Our target was a (2Fe-2S)-binding protein from Pontibacterium.

The target sequence: MTTSSPETAVNKAPIDKAVCICKKVRTNEFMAKITEHKAFTVDEARDVTGANTGCGACYETVEMLVAKAKAQSIA

The starting antibody Fv, numbered sequentially along each chain: VH: EVQLQQSGAELVKPGASVKLSCTASGFTFRNSFMHWVKQRPEQGLEWIGRIDPANGRTKYDPKFQGKATITADTSSNAAYLQLSSLTSEDTAVYFCARITYEHAYWGQGTLVTVSS VL: DIVLTQSPASLAVSLGQRATISCRASESYADGDDSLLHWYQQKPGQPPKLLIYRASYLASGIPTRFSGSGSRTDFTLTINPVEADDVATYYCQQLSDKGDAFGGGTKLEIK

Predicted structure:
């Protein structure tokens, strides 16, 4: 599909995939929230985003993204 | 590597209780839900429930409400399944499991035999 | 609660042929194309082994003759070609915020 202004569709934007399907938490929202709140542990990230509080299946993705954000914050 | 080591087989009498353990290694225990699954002889898999070790919150299949109690101890990296008021219907292999989007790690199973 | 209905309950397939196993969920827990529907193989005396995760992704170390498809409420596991090592029982599992469920299982045999 297309990425465009609301009235013209030329190319489709990349899909912002869910970090947590069960809680419908998207990657962009997840990264923005943990960076803003400096939530660089899994416990803190869960608290500010709600990710990994439902079915608990997204632990590996949450842990990876938290580690990435933490590394970026001290670079 | 992720490993789930379950406690040994149990032979118990009707009406008793039993507590099974599942000790985890190779991942951060408090961050991942632990599941318990029942399998009767020659039968299919039945999901019992799961626990969030970080806060102790559980979710059970309605069939196991009042029968099963799941707990976790983050200091020992272990999850537990307690089964109460045992009957012959509780004779089964019980598995613990860590199930994520991309992986599933299962313990070896614990046989519980309820016999008079 | 989620109910998963697997069919058939048992299946006999000649070596080299295709086996098709169906799993139908009572309701959908998909987020777009993402479905938390796993497929497992289980042999006697062993715990289940993950074959397919999230409906269609092949788990690490699993041969490409296993594949999964489907979305929302209708899912299929395909084994093509069937080999002797595939004699086992196959289960689907749905993960959800409301709890998980397993299908009733499909026993595969070589005829």
């Amino acid at each position: 599909m297309t990425t465009s202004s609301p009235e013209t569709a030329v190319n489709k934007a990349p899909i912002d995939k869910a970090v947590c399907i069960c809680k419908k938490v998207r990657t962009n929202e997840f990264m923005a929230k943990i960076t803003e709140h400096k939530a660089f542990t899994v416990d803190e990230a869960r608290d500010v985003t709600g990710a990994n509080t439902g079915c608990g299946a997204c632990y590996e993705t949450v842990e990876m993204l938290v580690a990435k954000a933490k590394a970026q914050s001290i670079a | 590597e992720v490993q789930l080591q379950q406690s040994g087989a149990e032979l118990v009498k009707p009406g008793a209780s039993v507590k099974l353990s599942c000790t985890a290694s190779g991942f951060t225990f408090r961050n991942s839900f632990m599941h318990w699954v029942k399998q009767r002889p020659e039968q299919g898999l039945e999901w019992i429930g799961r626990i969030d070790p970080a806060n102790g919150r559980t979710k059970y299949d309605p069939k196991f409400q009042g029968k099963a109690t799941i707990t976790a101890d983050t200091s020992s990296n272990a999850a537990y399944l307690q089964l109460s008021s045992l009957t012959s219907e509780d004779t089964a292999v019980y598995f613990c499991a860590r199930i994520t989007y991309e992986h599933a790690y299962w313990g070896q199973g614990t046989l519980v035999t309820v016999s008079s | 609660d989620i109910v998963l209905t697997q069919s058939p309950a048992s299946l006999a397939v000649s070596l080299g042929q295709r086996a098709t196993i169906s799993c139908r969920a009572s309701e959908s827990y998909a987020d777009g194309d993402d479905s938390l529907l796993h497929w497992y193989q289980q042999k006697p005396g062993q715990p289940p082994k993950l074959l397919i995760y999230r409906a269609s992704y092949l788990a690490s170390g699993i041969p490409t003759r296993f594949s999964g498809s489907g979305s929302r409420t209708d899912f299929t596991l395909t084994i093509n070609p069937v080999e002797a090592d595939d004699v086992a029982t196959y289960y689907c599992q749905q993960l959800s915020d409301k709890g998980d469920a397993f299908g009733g299982g499909t026993k595969l045999e070589i005829k």

Every structure and binding outcome here is a computer prediction, and none was measured.

We began with light-chain D34Y, which was predicted to leave binding about the same. Asp34 in CDR-L1 had rested against target Ile21. The tyrosine kept that contact, packed on target Ala18, and hydrogen-bonded to the Ala18 backbone and to target Arg26. However, light-chain Asp31 lost its salt bridge to that arginine, so gains and losses may have cancelled. The starting design remained the incumbent.

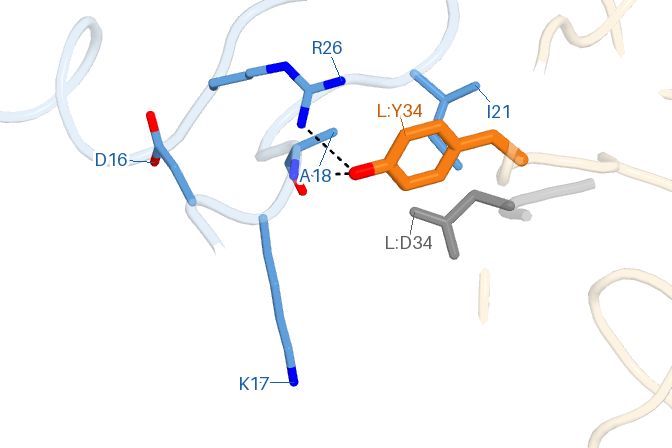
Light-chain D34Y is shown near target Ala18, Ile21 and Arg26, with the old side chain gray, the new one orange and the target's residues blue. Here and below, any dashes link polar atoms that lie close in one sampled model; only those that persist from model to model count as bonds in the text.

Heavy-chain Y101E, in CDR-H3, was predicted to strengthen binding, and this candidate became the incumbent. Like the tyrosine, the glutamate packed on target Ile21, Ala57 and Cys58 and hydrogen-bonded to the backbones of Ile21 and Ala57. Elsewhere, light-chain Arg54 reached target Ile21, and heavy-chain Glu102 came near the like charge of target Glu60. Such similar contacts did not explain the gain, though evidently the ring was dispensable.

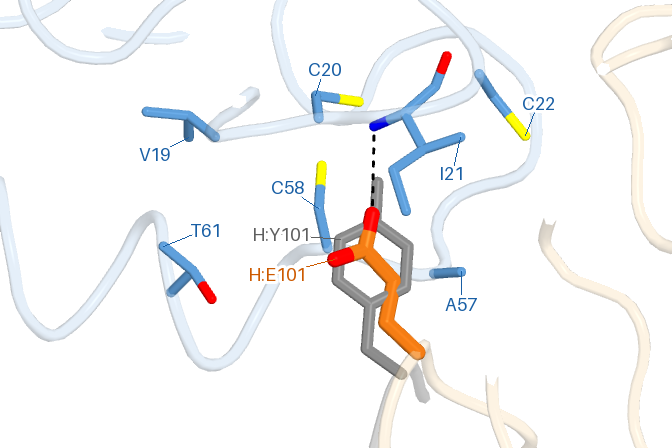
Heavy-chain Y101E is shown with target Ile21, Ala57 and Cys58.

With light-chain D97I, the prediction was for stronger binding, and the edit was carried forward. Asp97 in CDR-L3 had formed a salt bridge with target Lys23 and packed on target Gly54. Isoleucine kept only the packing. An exposed salt bridge often earns little, and a nonpolar side chain probably suited the surface at the glycine better.

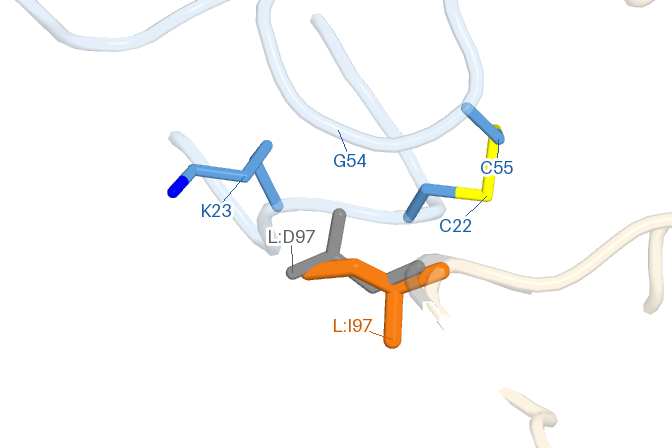
Light-chain D97I is shown beside target Lys23 and Gly54.

Heavy-chain F27Y made no appreciable difference to predicted binding, so the incumbent stayed. Phe27 in CDR-H1 had only grazed target Tyr59, and the tyrosine found no lasting contact for its added hydroxyl.

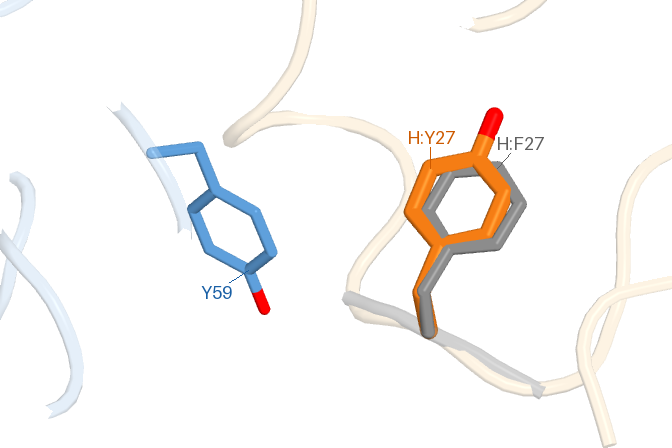
Heavy-chain F27Y is shown with target Tyr59.

Heavy-chain T100V also left predicted binding level and was set aside. Valine resembles threonine without the hydroxyl, so it still packed on target Glu60 but could not hydrogen-bond to it. Heavy-chain Arg98 lost its salt bridge to Glu60, while the heavy-chain Glu102 backbone gained a hydrogen bond there, and heavy-chain Glu101 shifted from target Ile21 to Thr61. The loop seemed able to compensate.

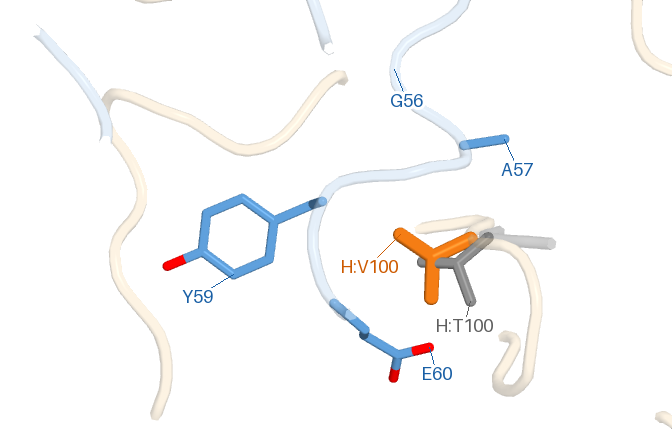
Heavy-chain T100V is shown among target Ala57, Tyr59 and Glu60.

For heavy-chain T28M, binding was predicted to hold steady, and we kept the incumbent. A backbone hydrogen bond to target Tyr59 gave way to methionine packing on the same residue, apparently an even exchange.

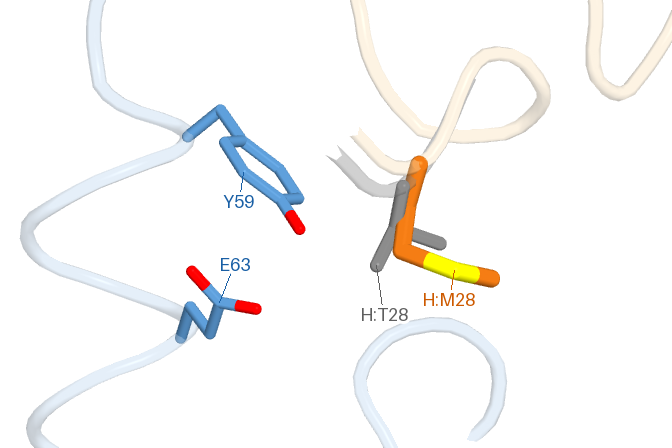
Heavy-chain T28M is shown near target Tyr59 and Glu63.

Heavy-chain S32D was predicted to weaken binding and was dropped. Both serine and aspartate at this CDR-H1 position packed on target Tyr59, but heavy-chain Arg50 lost its hydrogen bond to the target Gly54 backbone. A carboxylate is costly to strip of water, and this one gained no charged partner.

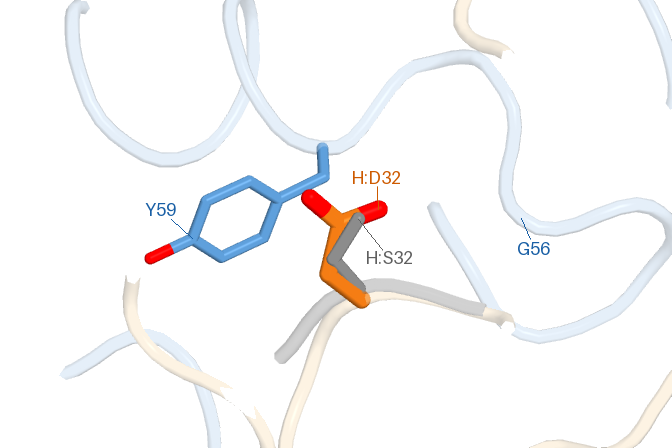
Heavy-chain S32D is shown with target Gly56 and Tyr59.

The candidate with heavy-chain D52K was predicted to weaken binding sharply and was discarded. Asp52 in CDR-H2 had formed a salt bridge with target Arg46. With lysine, the model could not place the antibody reliably, so there were no new contacts to inspect. Losing the acid that paired with the arginine was the likely cause, perhaps compounded by repulsion.

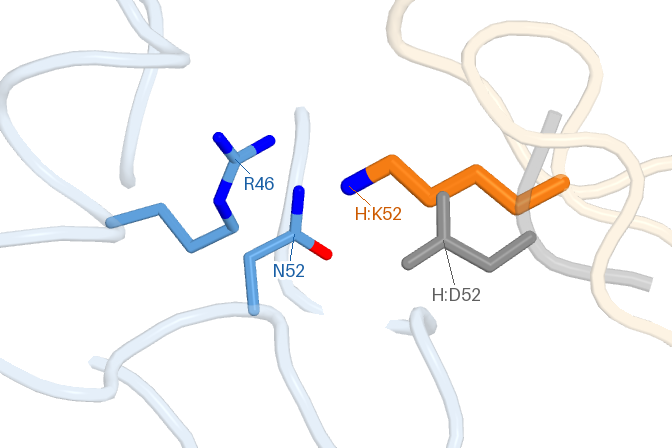
Heavy-chain D52K is shown with target Arg46 and Asn52.

Light-chain D34N had little effect on predicted binding and was not kept. Asparagine packed on target Ile21 just as aspartate had, suggesting that the charge here mattered little.

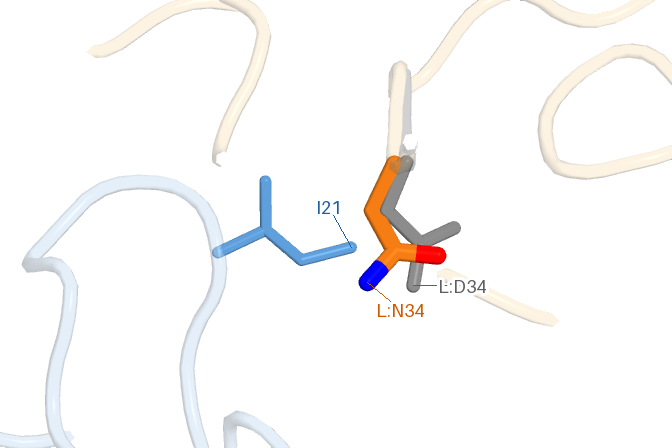
Light-chain D34N is shown beside target Ile21.

Weaker binding was predicted for heavy-chain S32E, and the incumbent stood. Glutamate still packed on target Tyr59, but CDR-H3 rearranged: heavy-chain Glu101 traded target Ile21 for Thr61, and heavy-chain His103 stopped packing on target Glu60. Both acids had now fared poorly here, pointing to their charge or extra bulk.

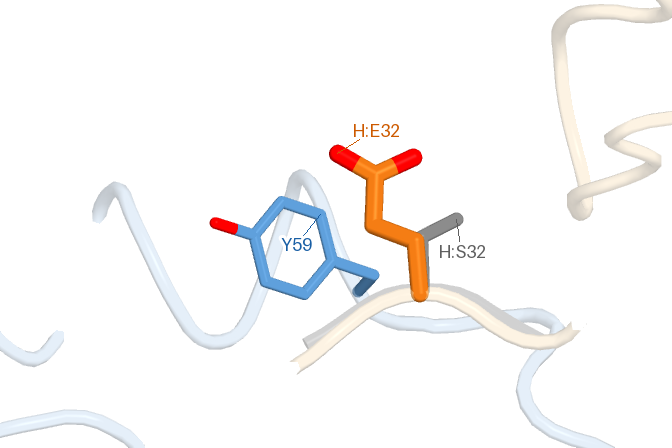
Heavy-chain S32E is shown with target Tyr59.

Heavy-chain A54K was predicted to strengthen binding, giving us a new incumbent. The CDR-H2 alanine had scarcely reached target Asp43 and Arg46. Lysine extended to form salt bridges with Asp43 and Asp47 on that helix, plus a hydrogen bond to the Asp43 backbone. Heavy-chain Asn31 also moved from target Asn52 and Tyr59 toward Asp43 and Arg46. Pairing with the acids presumably outweighed the lysine's closeness to Arg46 and the loss of the salt bridge between heavy-chain Arg98 and target Glu60.

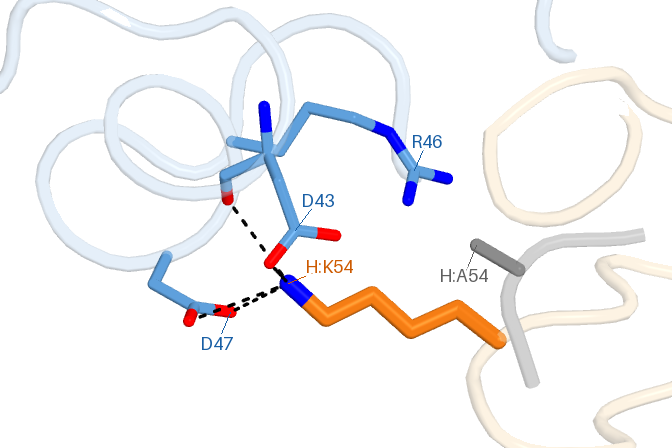
Heavy-chain A54K is shown with target Asp43, Arg46 and Asp47.

The next candidate, heavy-chain D52S/light-chain Y29N, was predicted to weaken binding greatly and was rejected. Serine lost the salt bridge to target Arg46 and made no stable contact, while heavy-chain Asn31 lost its hydrogen bonds to target Asp43 and Arg46. Light-chain residue 29 only brushed the target, at Ile21 before and at Ile21 and Cys22 after. The earlier D52K result made the missing aspartate the natural suspect, but the two edits were not separated.

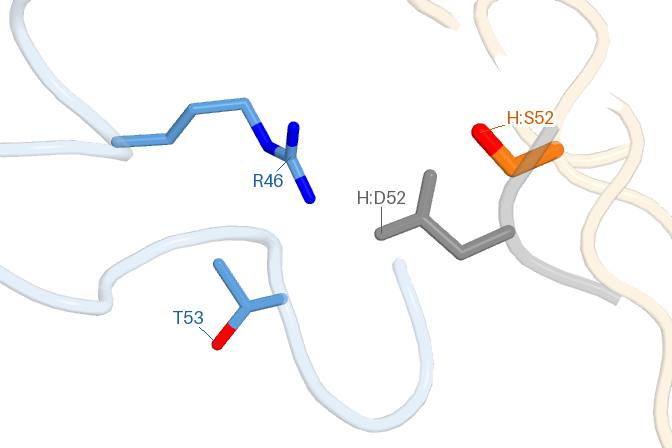
Heavy-chain D52S is shown near target Arg46 and Thr53.

Predicted binding hardly moved with light-chain L95K, so the incumbent remained. Leucine in CDR-L3 had lightly touched target Ala57. Lysine packed on it more fully but found no partner for its charge.

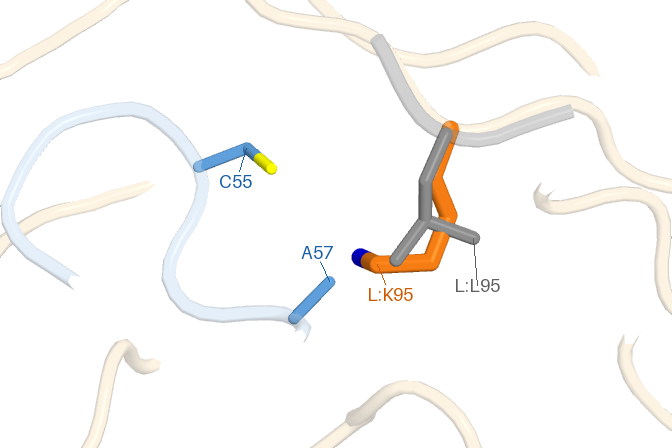
Light-chain L95K is shown with target Cys55 and Ala57.

Heavy-chain N31M was predicted to weaken binding and went no further. Asparagine had hydrogen-bonded to target Asp43 and Arg46. Methionine packed on target Val42, Asp43 and Tyr59 and made a backbone hydrogen bond to Asn52, but it could not replace the amide's bonds. Heavy-chain Lys54 also lost its hydrogen bond to the Asp43 backbone. This charged patch seemed to prefer a polar partner.

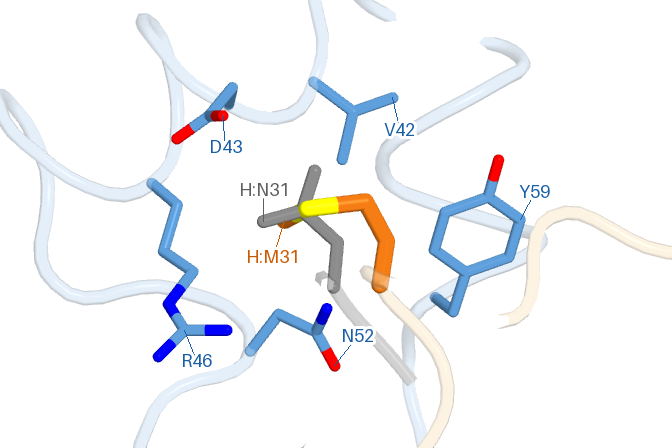
Heavy-chain N31M is shown among target Val42, Asp43, Arg46, Asn52 and Tyr59.

Together, heavy-chain E102R/light-chain D34Y were predicted to strengthen binding, and both entered the incumbent. Glu102 had packed against the like charge of target Glu60. Arginine kept the packing without that repulsion, although it formed no salt bridge. Tyr34 only skimmed target Ala18, Val19, Ile21 and Cys58, while light-chain Tyr29 gained packing on target Ile21 and Cys22, and light-chain Asp31 on Ala18. Since D34Y alone had been neutral, charge relief was a plausible explanation, but that was on an earlier design and E102R was never tested alone.

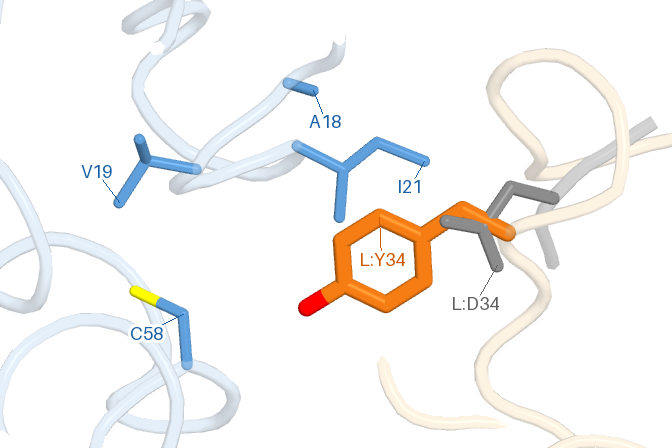
Light-chain D34Y is shown with target Ala18, Val19, Ile21 and Cys58.

Heavy-chain R102F was predicted to leave binding essentially unchanged, and the arginine stayed. Phenylalanine likewise packed on target Glu60, and heavy-chain Arg98 regained its salt bridge there, while heavy-chain Glu101 lost contacts with target Cys58 and the Thr61 backbone. A positive charge at position 102 therefore appeared unnecessary.

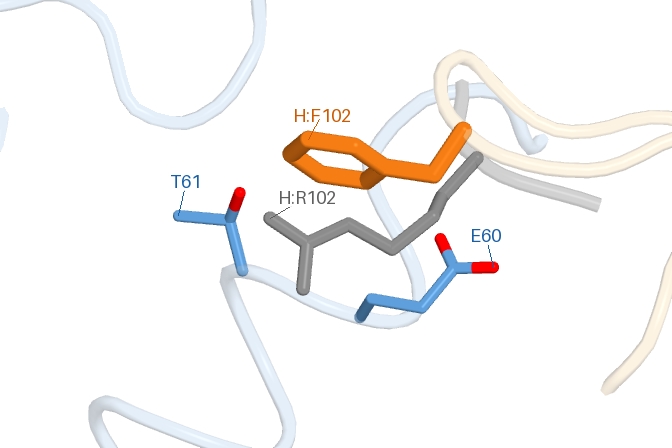
Heavy-chain R102F is shown beside target Glu60 and Thr61.

Heavy-chain S32D, tried on this incumbent, was again predicted to weaken binding and was left out. Aspartate pressed on target Tyr59, which serine now barely reached. Heavy-chain Asn31 lost its hydrogen bond to target Asp43, and heavy-chain Glu101 its bond to the target Thr61 backbone. The lost contacts differed each time, which suggested a general intolerance of acid here.

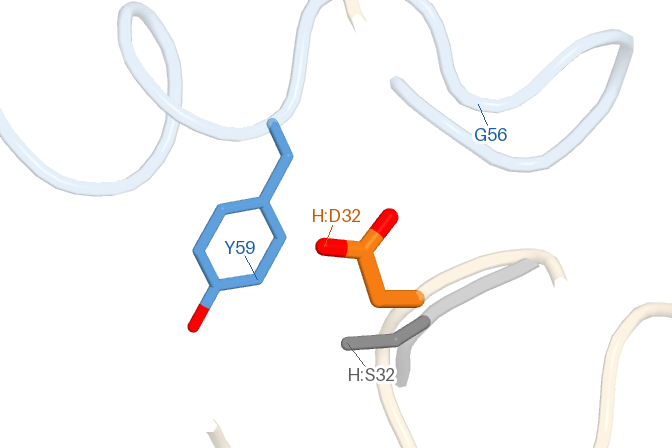
Heavy-chain S32D is shown with target Gly56 and Tyr59.

The best design overall carried heavy-chain A54K/Y101E/E102R and light-chain D34Y/D97I. It was predicted to bind far more strongly than the starting antibody, with a confidently modelled interface.

Its sequence: VH: EVQLQQSGAELVKPGASVKLSCTASGFTFRNSFMHWVKQRPEQGLEWIGRIDPKNGRTKYDPKFQGKATITADTSSNAAYLQLSSLTSEDTAVYFCARITERHAYWGQGTLVTVSS VL: DIVLTQSPASLAVSLGQRATISCRASESYADGDYSLLHWYQQKPGQPPKLLIYRASYLASGIPTRFSGSGSRTDFTLTINPVEADDVATYYCQQLSIKGDAFGGGTKLEIK

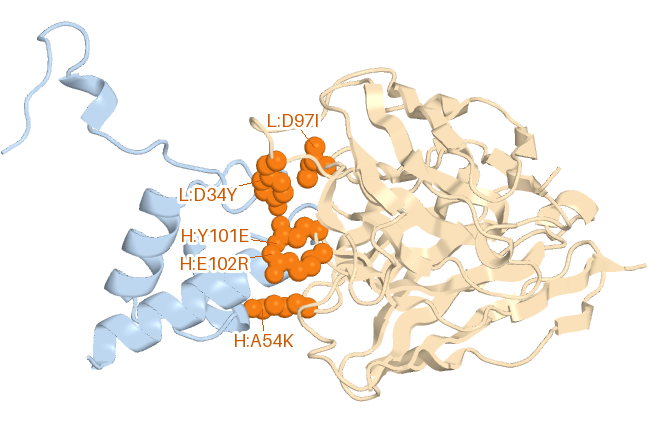
The whole final complex is shown with the target pale blue, the binder pale orange and the side chains that differ from the start as orange spheres.

So what did this target want? Along its helix bearing Asp43, Arg46 and Asp47, the predictions favored matched charges: an aspartate at heavy-chain 52 for the arginine, a lysine at heavy-chain 54 for the acids, and a hydrogen-bonding asparagine at heavy-chain 31. Heavy-chain Arg30 also paired with Asp43, though it was never varied.

At the target loop from Thr53 to Cys58, the predictions favored nonpolar isoleucine over aspartate at light-chain 97, and glutamate over tyrosine at heavy-chain 101, which ended up hydrogen-bonded to target Ala57 and Thr61. Heavy-chain Phe33 and Arg50 held this loop too, but went untested. Target Glu60 was met by heavy-chain Thr100, His103 and residue 102, where arginine and phenylalanine served about equally. CDR-L1 covered target Ile21 and tolerated several side chains at position 34.

The predictions argued against giving up heavy-chain Asp52, putting an acid in place of heavy-chain Ser32, or swapping heavy-chain Asn31 for methionine. More tentatively, they also argued against leaving an acid at heavy-chain 102, facing target Glu60.